# Matching a helical minibinder to a DUF3426 protein

A surface made of a greasy helix and the partly polar face of a sheet poses two problems at once. A binder has to fit nonpolar side chains against the first while finding partners for the polar groups of the second. The target here, a DUF3426 domain-containing protein from a Porticoccaceae bacterium, presented such a surface to a 64-residue binder of two helices joined by a loop.

Target sequence: MKSVLEKVFHGALYGLGFGIIVGGIFYYLTNRLSNEAMSQFSTAPDAVEISSHRKLERDGKLLILGELKNTSDDDARGIWVTVDLYLDNEFVKQCEESVRGTLAPGESRNVEISCGGGCKNNPIVEHDTYEIFITSY

Starting binder: SRLLRRVRRIARRAQRKMRRAYPEIRRKLKNSGKHTKEAREKARKEFQKKLNIIVFEALFEILA

Modelled complex:
């Protein structure tokens, strides 16, 4: 009886050790695969810079023109450019545009963000300033 | 092989879940009306957590 109890105890300890190692490997694999999956959908927010931007109001349309540059060593994808419009430091409207495809390392690309005036359910709103930034998830 | 087909099926299902989750997070951020850097970072962390769960379930299903 005492010898059987000792064997059960040693088996439990061996099983616990095996479980910790297998659990650790499983945890590592889960984290590694999910990080690689994340990279398929979006780029880190600081990999792409907005090198220049300006506002253009023309023919009843409000456009924000910008130039993006991929300053990283990797392809950049899943990039959106977002413009927030303000009136007296109060947020009034957000505009956004997706960057199609990927930006190769060092590649620059021009984007045009439509912020209203193209149709009657999207009129140009009153604003005095804007903020432009890269949105990636 | 039967194992290869099972793994491929599980991987496809996981990939569909990921593709479905990505636009939901983006839409939620857009609809919130909050456009701060903190809100975007929170949304990115939320998406990473959903990916971790999807990958965990897929790996567990393969081993089970």
């Amino acid at each position: 009886m005492k010898s059987v109890l000792e064997k059960v105890f040693h088996g439990a300890l061996y099983g616990l050790g095996f479980g910790i190692i297998v659990g650790g490997i499983f945890y590592y694999l889960t984290n590694r695969l999910s990080n690689e999956a994340m990279s398929q959908f979006s780029t880190a927010p600081d990999a792409v810079e907005i090198s220049s931007h300006r506002k253009l109001e023309r023919d009843g349309k409000l456009l924000i023109l910008g130039e993006l540059k991929n300053t990283s060593d990797d392809d950049a994808r899943g990039i959106w450019v977002t413009v927030d419009l303000y009136l007296d430091n109060e947020f009034v409207k957000q505009c956004e545009e997706s960057v199609r495809g990927t930006l190769a390392p060092g590649e620059s690309r021009n984007v045009e963000i439509s912020c209203g005036g193209g149709c009657k359910n999207n009129p140009i709103v009153e604003h005095d300033t804007y903020e432009i930034f890269i949105t990636s998830y | 092989s039967r194992l290869l087909r099972r793994v491929r099926r599980i991987a496809r299902r996981a990939q569909r879940k990921m593709r479905r989750a990505y636009p939901e997070i983006r839409r939620k951020l857009k609809n919130s009306g909050k456009h701060t850097k903190e809100a975007r970072e929170k949304a990115r962390k939320e998406f990473q957590k959903k990916l971790n769960i999807i990958v965990f379930e897929a790996l567990f299903e393969i081993l089970a």

All structures and binding effects described here were computed, and none was measured in a laboratory. Each mutant was made from the best design so far, called the parent, and compared with it. Substitutions always refer to the binder.

## 1. L51R

Leu51, in the binder's second helix, rested against the target's Ala37 and Met38. In terms of predicted binding, L51R was a long step backward from the parent. No reliable bound arrangement emerged. A charged group would probably be hard to accommodate against these nonpolar side chains, which offer nothing in exchange for its lost water.

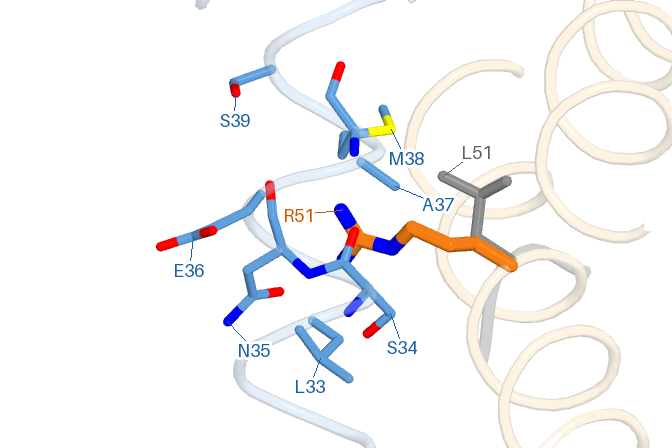
L51R laid over the parent's pose near the target's Ala37 and Met38, with the old side chain gray, the new one orange and target residues blue. Dashes in these pictures mark polar contacts in a single prediction; the text goes by what most predictions agree on, which may be fewer bonds.

## 2. R44I

Arg44, in the second helix, touched the target's Met38 and Tyr137 and hydrogen-bonded to Ser42 and the Tyr137 backbone. In the presence of R44I, modelled binding appeared greatly diminished. The binder's placement became uncertain. Isoleucine has neither the reach of arginine nor its side-chain hydrogen-bond donors, and either loss may have mattered.

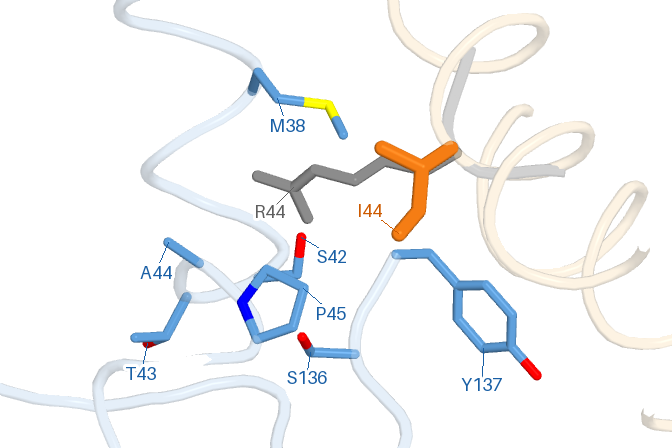
R44I laid over the parent's pose, with the target's Met38, Ser42 and Tyr137.

## 3. L59Y

Leu59, late in the second helix, nestled among the target's Phe26, Leu29, Thr30 and Leu33. When L59Y was introduced, the predicted complex was much weaker. It had no well-defined geometry. A rigid ring tipped with a hydroxyl may fit poorly where a compact aliphatic group had sat.

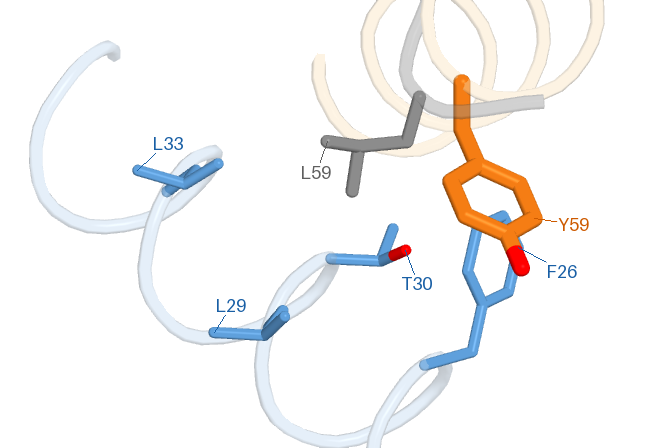
L59Y laid over the parent's pose, among the target's Phe26, Leu29, Thr30 and Leu33.

## 4. R40Y

Arg40, early in the second helix, lay against Thr135 in the target's sheet. For computed binding, R40Y was a large step backward. The mutant could not be placed with confidence. The modest original contact hardly explains such a loss, although a flexible cation may suit this polar region better than a ring.

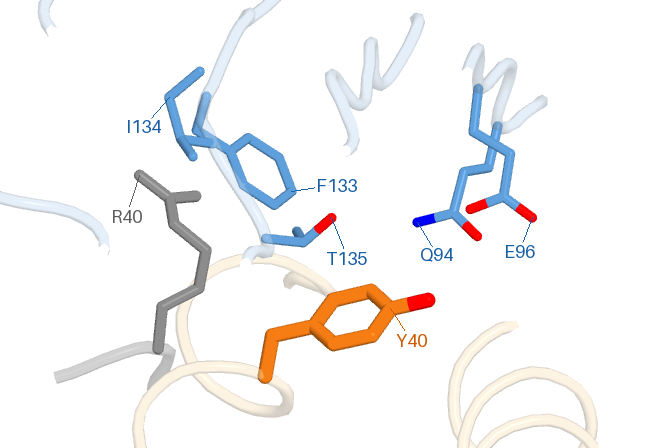
R40Y beside the target's Gln94, Glu96 and Thr135.

## 5. Y22E/R26E/F47L

In the binder's first helix, Tyr22 touched the target's Phe41 and Tyr137, while Arg26 lay against Trp80 and Tyr137 and formed a salt bridge with Glu96. Phe47, in the second helix, met the target's Met38 and Phe41. With Y22E/R26E/F47L present, predicted binding appeared sharply reduced. No dependable complex was obtained. Repulsion between the new Glu26 and the target's Glu96 is plausible, but aromatic rings were removed at the same time.

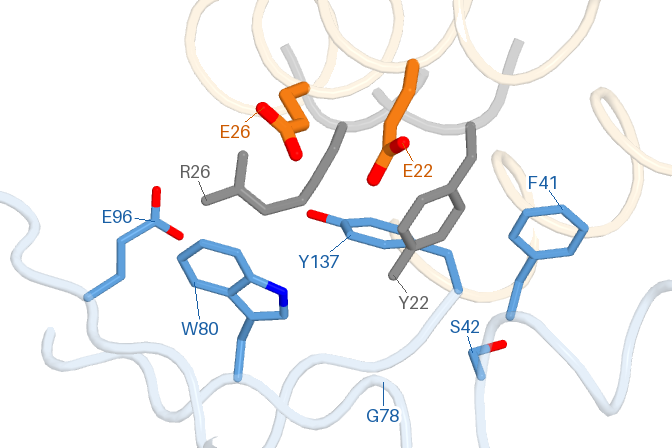
Y22E and R26E laid over the parent's pose, near the target's Phe41, Trp80, Glu96 and Tyr137.

## 6. R19K/Y22R/F56I

The binder's Arg19 and Tyr22 both leaned on the target's Phe41, with Tyr22 also reaching Tyr137. Phe56, in the second helix, met the target's Phe26. When R19K/Y22R/F56I was introduced, the modelled complex was weaker. Its arrangement was unresolved. Each substitution removed a flat group from beside an aromatic partner, which may have loosened the packing, but their effects could not be separated.

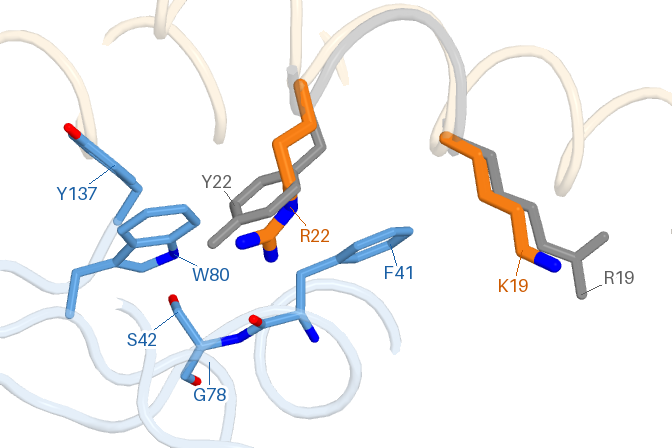
Y22R and R19K laid over the parent's pose, near the target's Phe41, Trp80 and Tyr137.

## 7. R19V/F47L

Arg19 and Phe47 approached the target's Phe41 from different binder helices, and Phe47 also touched Met38. In terms of expected binding, R19V/F47L was a step backward. The model settled on no clear binding mode. Both replacements were smaller and may have left the target's Phe41 less well covered. Valine is also less comfortable in a helix than arginine.

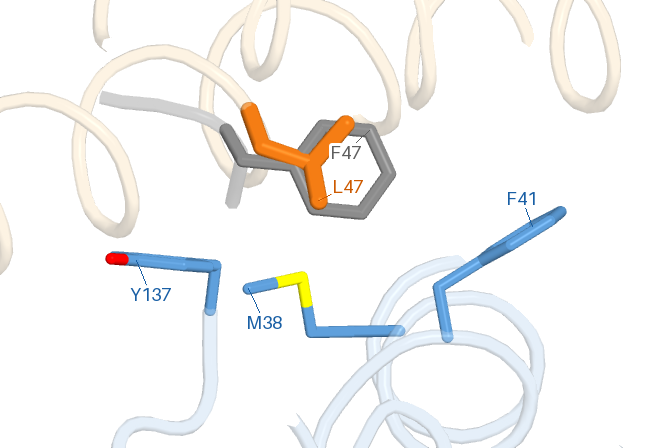
F47L with the target's Met38, Phe41 and Tyr137.

## 8. R26K/N52S/F60L

Arg26 paired with the target's Glu96 beside Trp80 and Tyr137. In the binder's second helix, Asn52 hydrogen-bonded to the target's Ser34, and Phe60 only grazed Phe26. In the presence of R26K/N52S/F60L, computed binding appeared diminished. The position of the binder was in doubt. Lysine keeps the charge but lacks arginine's flat guanidinium group, and serine is shorter than asparagine, so even these conservative changes may have disturbed the fit.

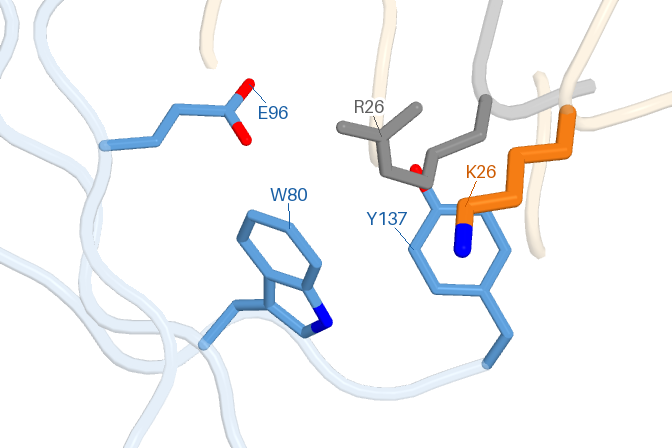
R26K with the target's Trp80, Glu96 and Tyr137.

## 9. N52T/L59V

Asn52 hydrogen-bonded to the target's Ser34, and Leu59 spanned its Phe26, Leu29, Thr30 and Leu33. When N52T/L59V was introduced, the predicted complex was weaker. Thr52 kept the bond to Ser34, but Val59 reached only Phe26, and the binder's Gln48 lost touch with the target's Met38. The shorter side chain at 59 was the likelier cause, although it was not tested alone.

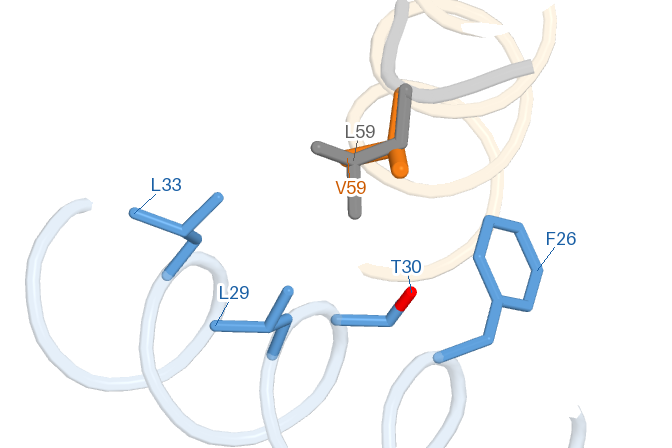
L59V among the target's Phe26, Leu29, Thr30 and Leu33.

## 10. F47Y

Phe47 sat against the target's Met38 and Phe41. As far as modelled binding went, F47Y was a step backward from the parent. No trustworthy structure of the complex resulted. The only addition was a hydroxyl, which suggests that this nonpolar niche lacked either room or a hydrogen-bond partner for it.

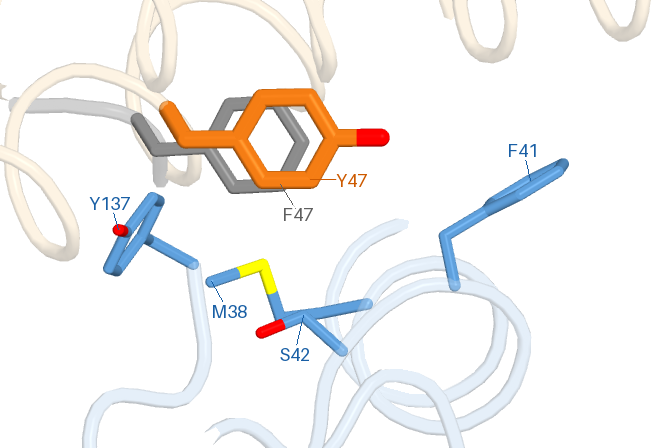
F47Y near the target's Met38, Phe41, Ser42 and Tyr137.

## 11. Y22M/K30A

Tyr22 contacted the target's Phe41 and Tyr137, and Lys30, at the end of the first helix, formed a salt bridge with the target's Glu96. With Y22M/K30A in place, predicted binding appeared diminished. The docking geometry was uncertain. Loss of the ring, of the polar link to Glu96, or of both could have been responsible.

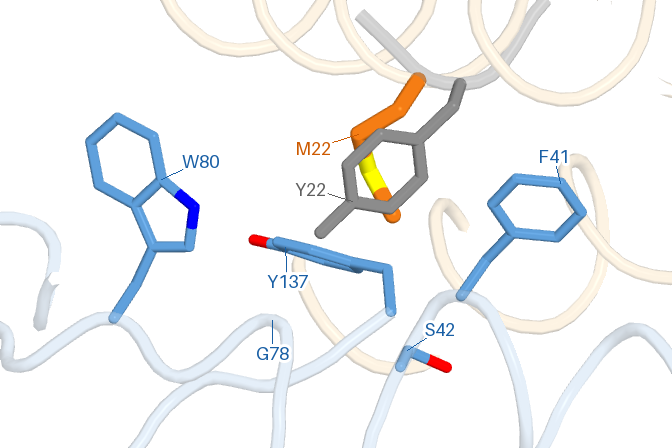
Y22M near the target's Phe41, Trp80 and Tyr137.

## 12. H35I

His35, in the binder's loop, lay against the target's Gln94 and hydrogen-bonded to it. When H35I was introduced, the computed complex was tighter, and this mutant became the parent. Ile35 still rested on Gln94 and made a backbone hydrogen bond to it. A polar side chain was apparently unnecessary here. Such similar contacts leave the gain largely unexplained, though branched isoleucine may have steadied the loop.

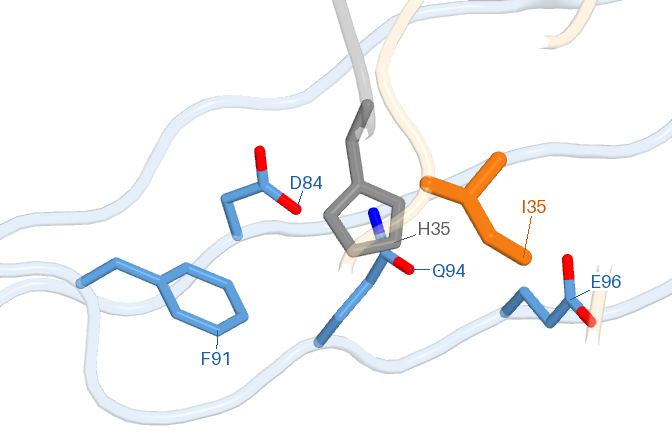
H35I with the target's Phe91, Gln94 and Glu96.

## 13. I35N/A43L

The newly installed Ile35 engaged the target's Gln94, while Ala43, in the second helix, just brushed Tyr137. In terms of predicted binding, I35N/A43L fell far behind the parent. The mutant found no convincing placement. Leucine may have crowded the target's Tyr137, or asparagine may have undone the benefit of isoleucine in the loop.

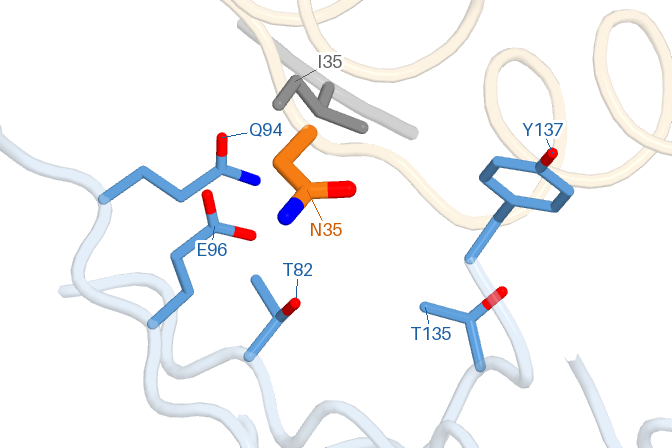
I35N laid over the parent's pose, near the target's Thr82, Gln94 and Glu96.

## 14. K30H/L51I

Lys30 was paired with the target's Glu96, and Leu51 touched its Ala37 and Met38. In the presence of K30H/L51I, modelled binding appeared enhanced, and both substitutions were carried forward.

His30 hydrogen-bonded to Glu96, and Ile51 lay against the target's Ser34. The binder's Tyr22 gained a hydrogen bond to the backbone of the target's Ser136. Meanwhile Ile35 ceased to rest on the target's Gln94, and Gln48 lost a hydrogen bond to the target's Asn35. Unlike the earlier alanine and arginine, these replacements kept position 30 polar and position 51 nonpolar, which perhaps allowed a favorable resettling. Neither could be credited alone.

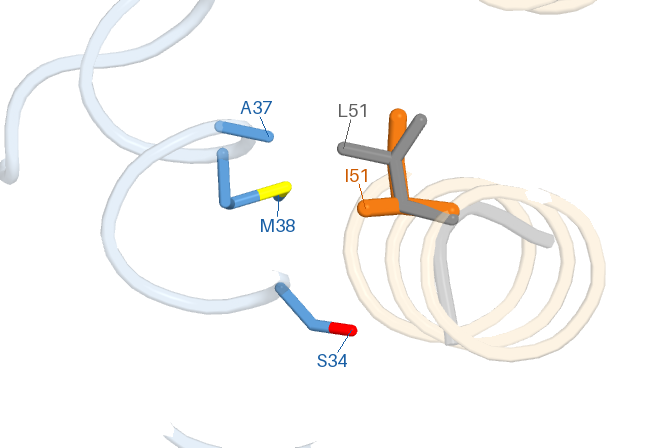
L51I with the target's Ser34, Ala37 and Met38.

## 15. L59T

Leu59 still occupied the patch formed by the target's Phe26, Leu29, Thr30 and Leu33. When L59T was introduced, the predicted complex was far weaker. Thr59 touched only Phe26 and Thr30. The binder's Tyr22 gained a hydrogen bond to the target's Trp80, but Ile25 lost its contact with Tyr137 and Arg40 its bond to that residue's backbone. Threonine, short like valine and also polar, probably covered the target's leucines poorly.

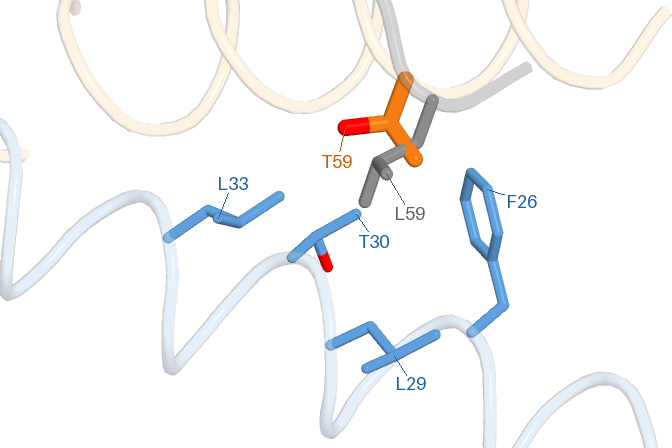
L59T among the target's Phe26, Leu29, Thr30 and Leu33.

## 16. K34P/K37P/F47M

Lys34, in the binder's loop, hydrogen-bonded to the target's Tyr86 and touched Phe91. Lys37, at the start of the second helix, had no lasting target contact, and Phe47 now met the target's Met38, Phe41 and Tyr137. For expected binding, K34P/K37P/F47M was an improvement, and the mutant became the parent.

Neither proline made a persistent contact, while Met47 kept the partners of phenylalanine. The binder's Tyr22 gained a hydrogen bond to the target's Trp80, Arg26 gained one to the Ser136 backbone, and Arg40 came to rest on Tyr137. The bond from Ile35 to the target's Gln94 disappeared, as did the contact of Arg44 with Met38. The prolines may have stiffened the turn, or flexible methionine may have fitted its niche better, but no mutant distinguished these possibilities.

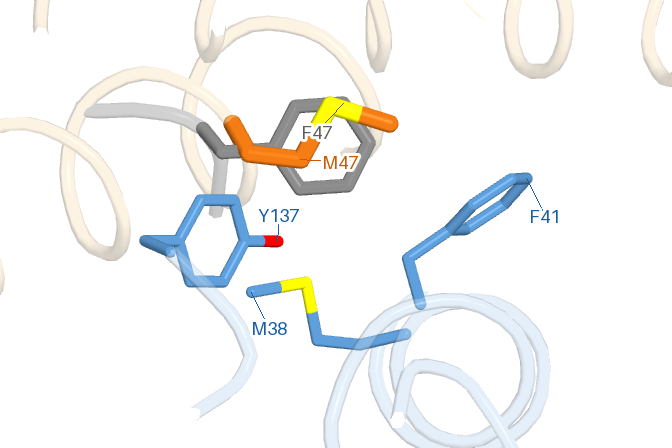
F47M with the target's Met38, Phe41 and Tyr137.

## 17. I25D/M47I/L59F

Ile25, in the first helix, touched the target's Tyr137, and Met47 met its Met38, Phe41 and Tyr137. Leu59 lay in the patch around the target's Phe26 and Leu33. With I25D/M47I/L59F present, computed binding appeared greatly diminished. No bound structure could be assigned reliably. A carboxylate beside a ring, a branched residue at 47 and added bulk at 59 were all plausible liabilities.

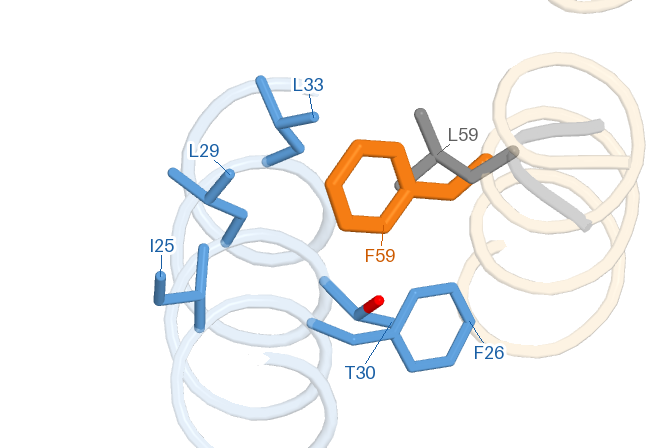
L59F among the target's Phe26, Leu29, Thr30 and Leu33.

## The resulting design

The best design was mutant 16, which carried K30H/K34P/H35I/K37P/F47M/L51I. Its predicted binding was far better than that of the starting binder, and its interface was modelled with confidence.

Final binder: SRLLRRVRRIARRAQRKMRRAYPEIRRKLHNSGPITPEAREKARKEMQKKINIIVFEALFEILA

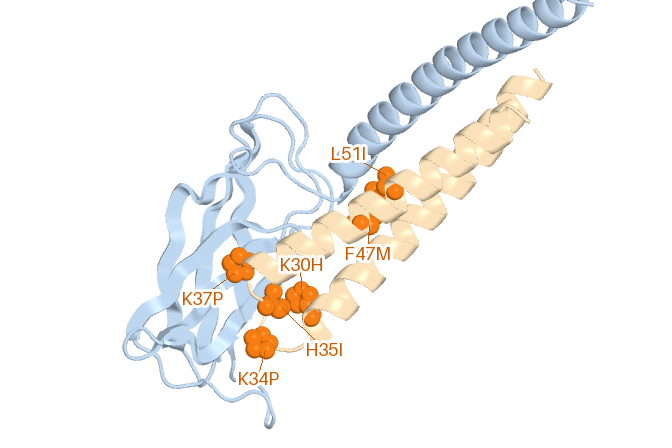
The whole final complex, with the target pale blue, the binder pale orange and the side chains that differ from the start as orange spheres.

## What the target asks of a binder

Along the target's helix, the predictions favored closely fitted nonpolar side chains. The binder's Leu59, supported by Val55, Phe56 and Leu63, covered the stretch from the target's Phe26 to Leu33, and every mutant with a smaller, polar or aromatic residue at 59 fared worse. The binder's Met18, Met47 and Ile51 covered the target's Ala37, Met38 and Phe41. Methionine or phenylalanine appeared to suit position 47, and isoleucine or leucine position 51, whereas tyrosine at 47 and arginine at 51 were disfavored.

Around the target's Trp80, Glu96 and terminal Tyr137, the predictions favored groups able both to pack and to hydrogen-bond. In the final model the binder's Tyr22, Arg26, Arg40 and Arg44 all lay against Tyr137, along with Ile25, Leu29 and Ala43. Arg26 kept its salt bridge to the target's Glu96, and His30 bonded to the Tyr137 backbone. Tyrosine at 40 and isoleucine at 44 were each costly alone, while the case for keeping Tyr22 and Arg26, and for avoiding acidic residues there, rested on combined substitutions.

In the binder's turn, the predictions favored isoleucine over histidine at 35 and accommodated prolines at 34 and 37. None of these was among the final contacts, so their role may have been to shape the binder itself.